Researcher: This site on a Pseudomonas short-chain dehydrogenase mixes acidic and small nonpolar side chains, across helices and a proline-containing tail. How does a nanobody satisfy both the charges and the greasy patches?

The target: MVPNLDSETLLANASQDLASVQALTVHLAFEVDGSHRDVALGICRILEGVQLMVDRMLDLYEVPEPE

The starting nanobody: QVQLVESGGGPVEAGGSLRLSCAASGRTVVYLLTAWFRQAPGKEREFLSVLKITGRLLSIADSVKGRFTMSRDPAKITVYLQMNGLKPEDTAVYYCAAARSSSRYSASSEEAYDDWGQGTQVTVSS

Modeller: The structures here are computed, and every verdict on binding is a prediction drawn from the modelled interface, not a measurement. Numbering runs sequentially along each chain, without an antibody scheme.

Researcher: In CDR1, Val30 rests on the target's Ala12, Asn13 and Gln16, and Leu32 on its Glu8. Is changing Val30 to Met together with Leu32 to Phe favourable?

Modeller: Strongly unfavourable, by prediction, with no reliable pose. The larger side chains may crowd the helix, but neither can be blamed alone.

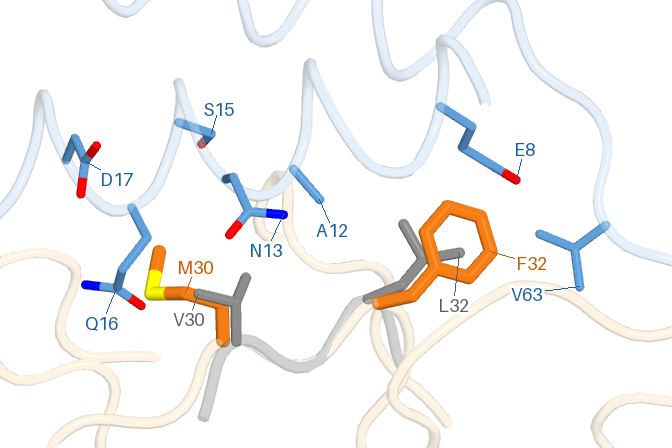
Val30 to Met and Leu32 to Phe, overlaid on the earlier pose, with old side chains gray, new ones orange, and target residues including Glu8, Ala12 and Gln16 blue. The close-ups each come from a single predicted structure, whose polar contacts are dashed; the text goes by what most predictions agree on, which may be fewer bonds.

Researcher: Ile53 in CDR2 grazes the target's Ala12, Ser15, Gln16 and Leu58. Would you anticipate weaker binding from Ile53 to Trp?

Modeller: Yes, much weaker binding is anticipated, and no convincing complex emerges. The indole probably needs more room than these helices leave.

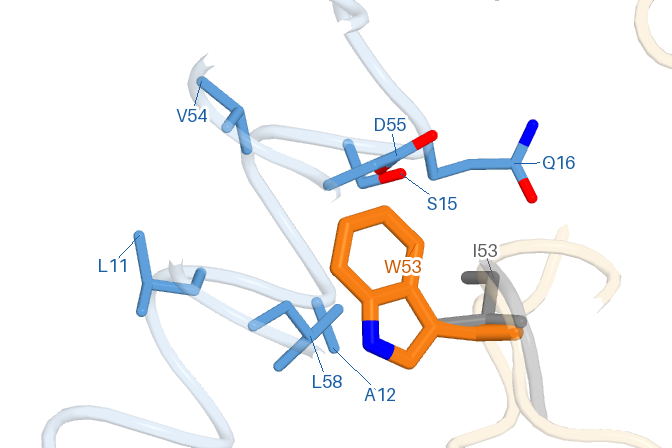
Ile53 to Trp, overlaid on the earlier pose near the target's Ala12, Ser15, Gln16 and Leu58.

Researcher: Ser102 in CDR3 hydrogen-bonds to the target's Glu8. Would Ser102 to His be preferred?

Modeller: No, neither is predicted to bind better. Histidine keeps that bond and packs on the target's Glu8 and Val63, but hydrogen bonds lost elsewhere may offset this.

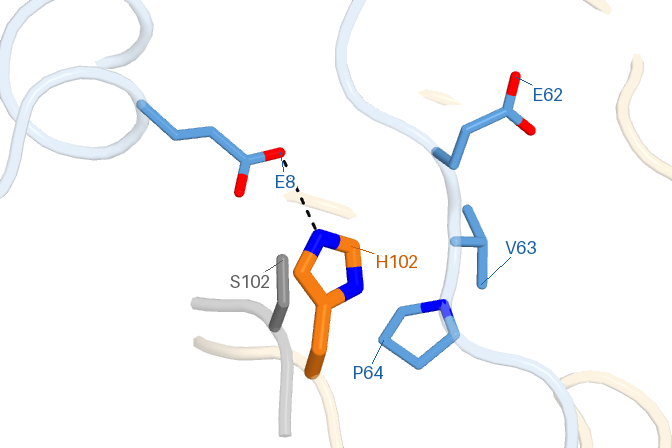
Ser102 to His beside the target's Glu8 and Val63.

Researcher: Ser108 in CDR3 sits against the target's Pro66. Could Ser108 to Gly give a tighter hold?

Modeller: Yes, a tighter hold is predicted, making this the current lead. Glycine hardly reaches the proline, so contacts don't explain the gain; its flexibility may help the loop settle.

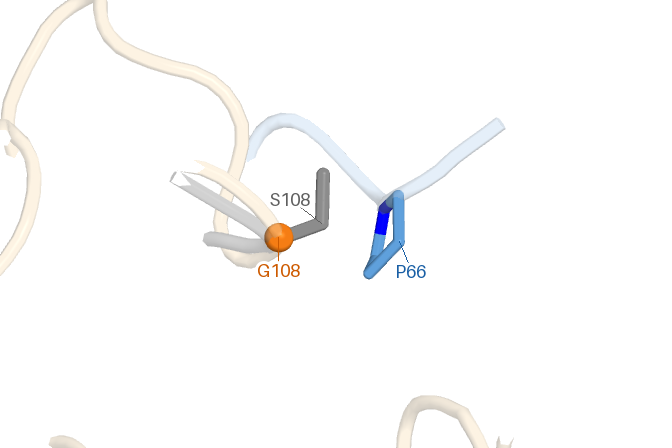
Ser108 to Gly beside the target's Pro66.

Researcher: Next door, Ala107 makes a backbone-to-backbone hydrogen bond with the target's Pro64 and touches its Pro66. Ala107 to Trp: keep or toss?

Modeller: Toss; predicted binding worsens. Tryptophan lies on the target's Val63 and Glu65, but the backbone bond disappears, as does the bond from the binder's Ser106 to the Glu65 backbone. Bulk seems to disturb the main-chain pairing.

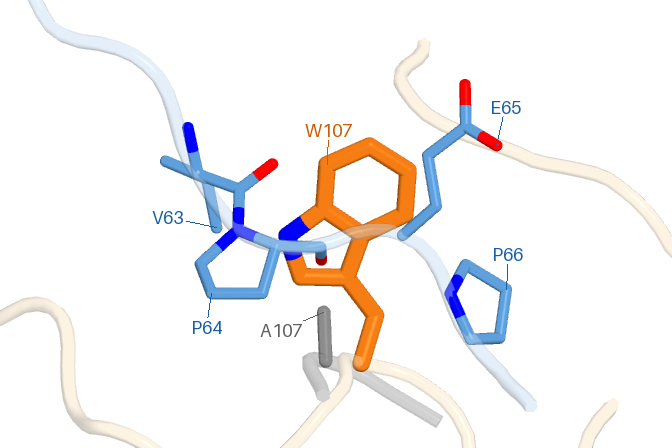
Ala107 to Trp along the target's Val63 through Pro66.

Researcher: Arg56 in CDR2 now only brushes the target's Asp59. Is Arg56 to Asn, combined with Ala107 to Val at that same backbone contact, favourable?

Modeller: It is predicted to be very unfavourable, without a trustworthy pose. Either removing a positive charge near an acid or adding a branch beside the tail could be responsible.

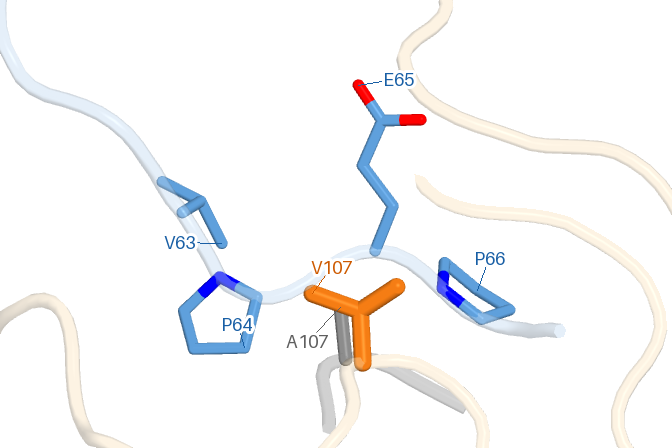
Ala107 to Val, overlaid on the earlier pose along the target's Val63 through Pro66.

Researcher: In the current lead, Ile53 packs against the target's Ala12 and Leu58. Should Ile53 to Val bind less well?

Modeller: Yes, weaker binding is expected. Valine loses the alanine and scarcely reaches the leucine. Taken with tryptophan, this suggests a space that suits isoleucine's size.

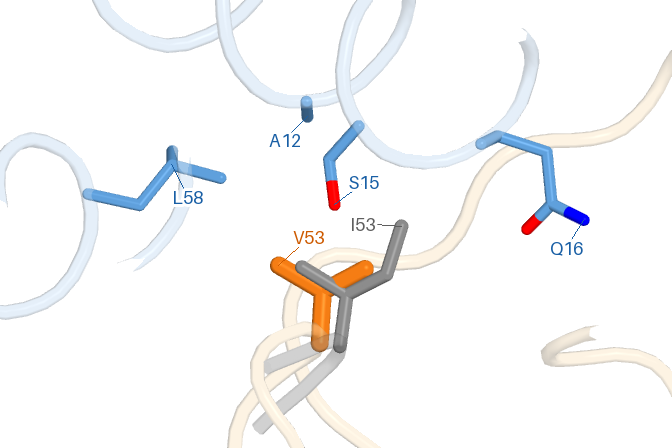
Ile53 to Val near the target's Ala12 and Leu58.

Researcher: Lys52 in CDR2 forms a salt bridge with the target's Asp59 and a hydrogen bond to its Tyr61 backbone. Would Lys52 to Ser be preferred?

Modeller: No, the current lead is predicted to bind far better, and the variant finds no dependable pose. Serine presumably lacks the reach and charge those interactions need.

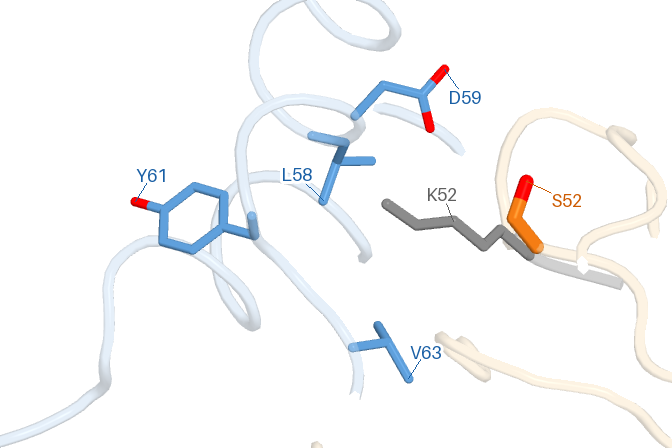
Lys52 to Ser, overlaid on the earlier pose near the target's Asp59 and Tyr61.

Researcher: Thr54 in CDR2 nestles against the target's Asp55, Leu58 and Asp59, hydrogen-bonding to Asp59. Could Thr54 to Ile tighten the hold?

Modeller: No, the prediction is a far looser hold, with no credible pose. Isoleucine likely puts extra hydrocarbon between acids where a hydroxyl had a partner.

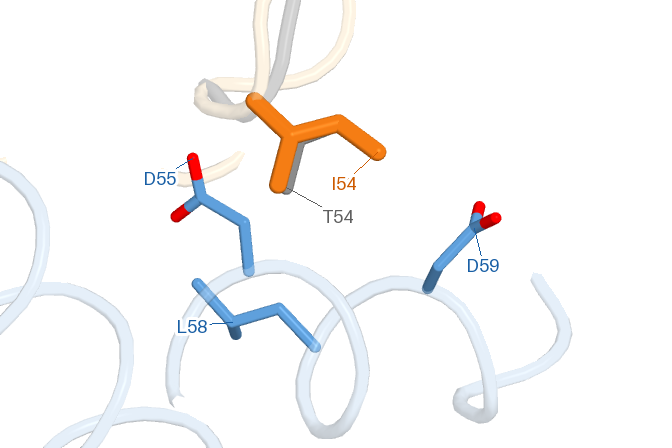
Thr54 to Ile near the target's Asp55, Leu58 and Asp59.

Researcher: The binder's Ser59, in CDR2, touches the target's Pro66. Ser59 to Tyr: keep or toss?

Modeller: Either; predicted binding is about the same, so serine stays. Tyrosine meets the same proline, and small gains in contact elsewhere bring no clear benefit.

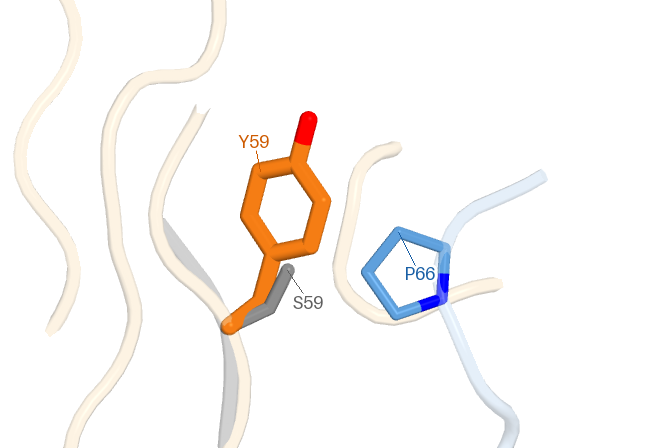
Ser59 to Tyr beside the target's Pro66.

Researcher: Leu32 currently contacts the target's Glu8 and Ala12. Is Leu32 to Ile favourable or unfavourable?

Modeller: Neither; it looks neutral in the prediction. Isoleucine keeps only the glutamate contact, suggesting that touching the alanine matters little from here.

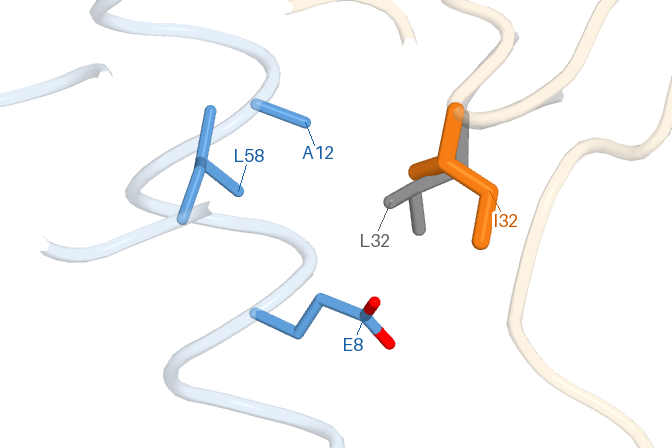
Leu32 to Ile near the target's Glu8 and Ala12.

Researcher: The binder's Leu58, in CDR2, lies on the target's Val63, while Tyr105 in CDR3 skims its Pro64. Would you anticipate weaker binding from Leu58 to Ala plus Tyr105 to His?

Modeller: No, better binding is anticipated, and both enter the current lead. Each keeps its predecessor's contact, and the binder's Lys52 now reaches Val63 too. Trimming bulk may allow a closer fit, though neither change can be credited separately.

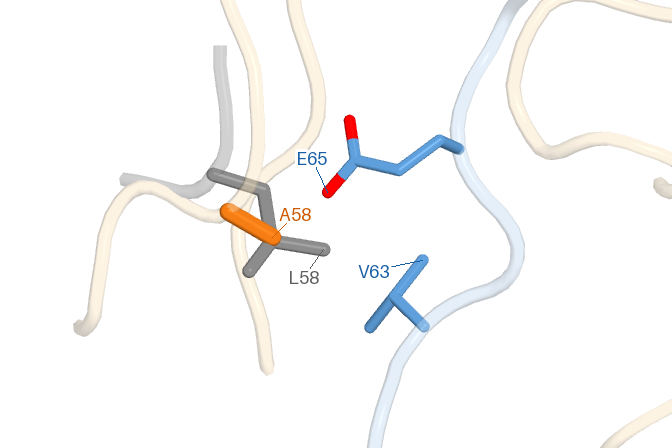
The binder's Leu58 to Ala near the target's Val63 and Glu65.

Researcher: Leu32 still meets the target's Glu8 and Ala12. Would Leu32 to Ile be preferred in this background?

Modeller: No, the predictions are about level. Isoleucine only grazes both residues, so close packing here appears dispensable.

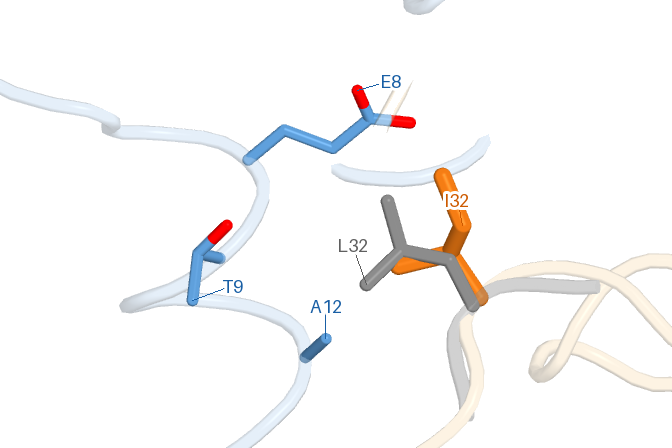
Leu32 to Ile near the target's Glu8, Thr9 and Ala12.

Researcher: The binder's new Ala58 rests on the target's Val63. Could Ala58 to Asn give a tighter hold?

Modeller: No, a looser hold is predicted. Asparagine still touches the valine, but its amide gains no hydrogen bond there, probably a poor return for shedding water.

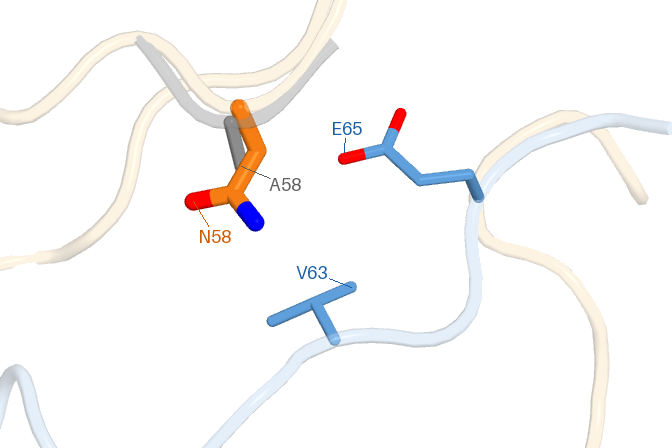
Ala58 to Asn near the target's Val63 and Glu65.

Researcher: Thr54 retains its packing on the target's Asp55, Leu58 and Asp59, and its bond to Asp59. Thr54 to Ile on the current lead: keep or toss?

Modeller: Toss; predicted binding falls sharply, again with no reliable pose. The intervening changes apparently do not make up for the lost hydroxyl or added bulk.

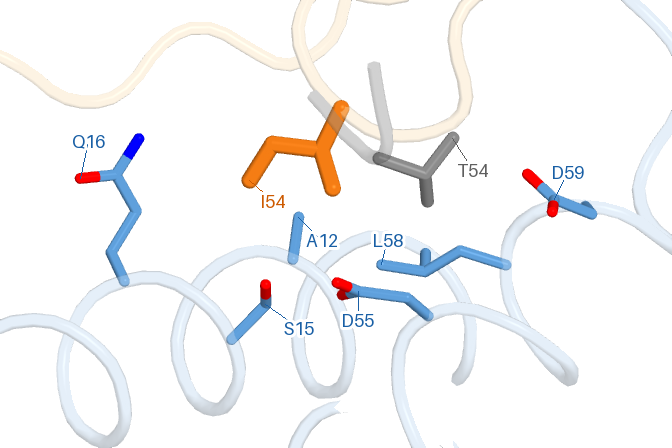
Thr54 to Ile among the target's Asp55, Leu58 and Asp59.

Researcher: Starting from those same contacts, is Thr54 to Asn favourable when paired with Leu32 to His, by the target's Glu8 and Ala12?

Modeller: Unfavourable, as modelled. Histidine hydrogen-bonds to the target's Glu8, and asparagine to its Asp59 and Asp55 backbone. However, the binder's Lys52 loses its salt bridge and backbone bond with Asp59. That loss may outweigh the new bonds; which change causes it is unresolved.

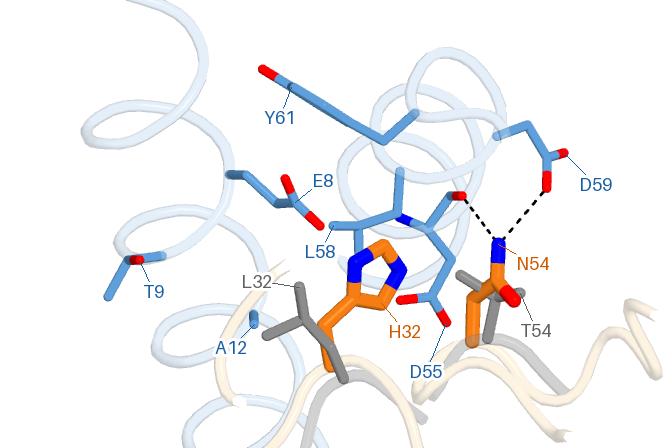
Thr54 to Asn and Leu32 to His near the target's Glu8, Asp55, Leu58 and Asp59.

Researcher: Back at Ala58, against the target's Val63, would Ala58 to Gln bind less well?

Modeller: Yes, weaker binding is expected. Glutamine keeps the contact but, like asparagine, offers a larger, polar group to a nonpolar partner, a likely mismatch.

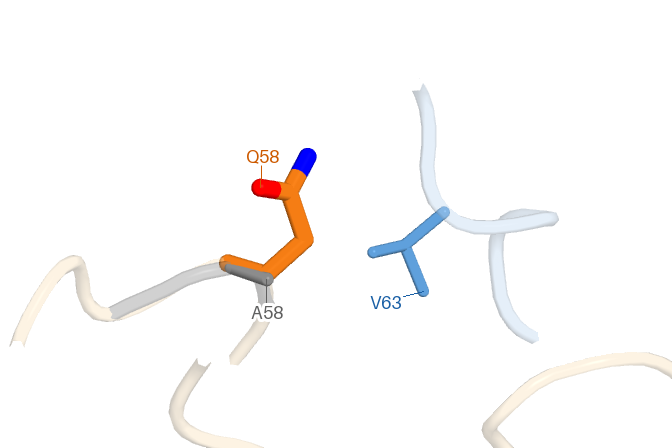
Ala58 to Gln beside the target's Val63.

Researcher: Ser102 still hydrogen-bonds to the target's Glu8. Would Ser102 to Arg be preferred?

Modeller: No, predicted binding is comparable. Arginine forms a salt bridge with Glu8 and bonds to the target's Glu62 backbone, while the binder's Lys52 loses its bond to the target's Leu58 backbone. As with histidine, gains and losses may cancel.

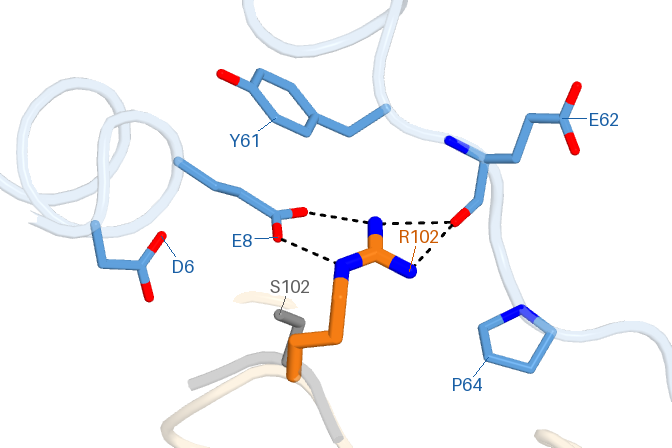
Ser102 to Arg near the target's Glu8 and Glu62.

Researcher: The binder's Ser59 still leans on the target's Pro66. Could Ser59 to His give a tighter hold?

Modeller: Yes, a tighter hold is predicted, and it becomes the current lead. Histidine hydrogen-bonds to the backbone of the target's Val63 and Pro64 and packs on Val63, Glu65 and Pro66. The binder's Ala107 also gains a backbone bond with Glu65. Since tyrosine was neutral, well-placed ring nitrogens probably matter more than a ring alone.

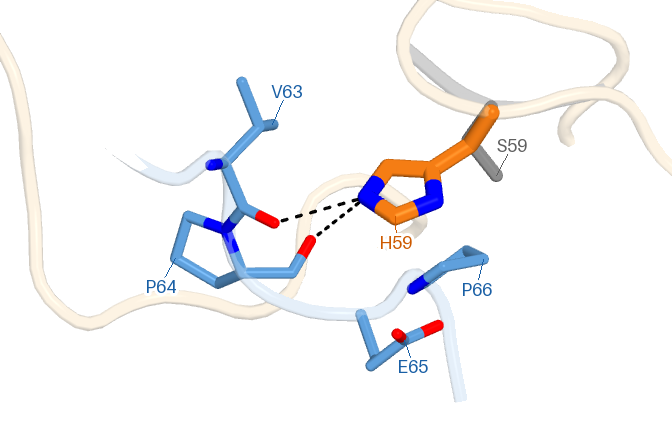
Ser59 to His along the target's Val63 through Pro66.

Researcher: Which design is best overall?

Modeller: That one, carrying Leu58 to Ala, Ser59 to His, Tyr105 to His and Ser108 to Gly. It has a confidently modelled interface and is predicted to bind far better than the start.

Its sequence: QVQLVESGGGPVEAGGSLRLSCAASGRTVVYLLTAWFRQAPGKEREFLSVLKITGRLAHIADSVKGRFTMSRDPAKITVYLQMNGLKPEDTAVYYCAAARSSSRHSAGSEEAYDDWGQGTQVTVSS

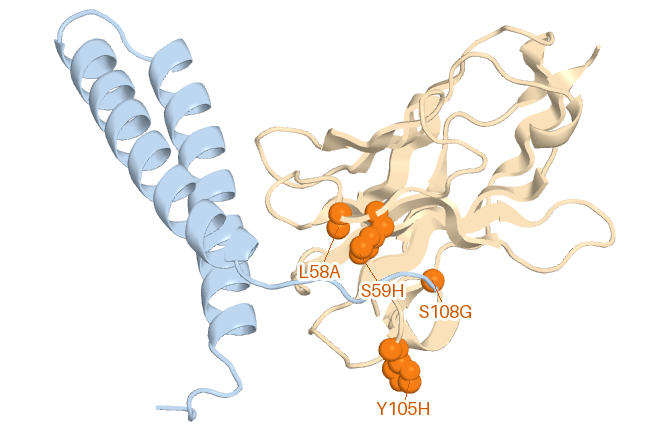
The whole final complex, with the target pale blue, the binder pale orange and side chains that differ from the start as orange spheres.

Researcher: So what does this target want from a binder?

Modeller: Against the helices, the predictions favour a long positive side chain at binder position 52 and a small hydroxyl at 54, both engaging the target's Asp59, with isoleucine-sized packing at 53. The binder's Val30 also covers the target's Ala12, and framework Lys76 pairs with its Asp55, though neither is probed alone.

Along the tail, they favour alanine over amides at binder position 58, histidine at 59, and small residues at 107 and 108, where the backbones pair. Position 32 tolerates leucine or isoleucine, and 102 several polar side chains. They disfavour tryptophan at 53 or 107, a hydrophobic replacement at 54, and new polar contacts that come at the expense of the binder's Lys52 salt bridge.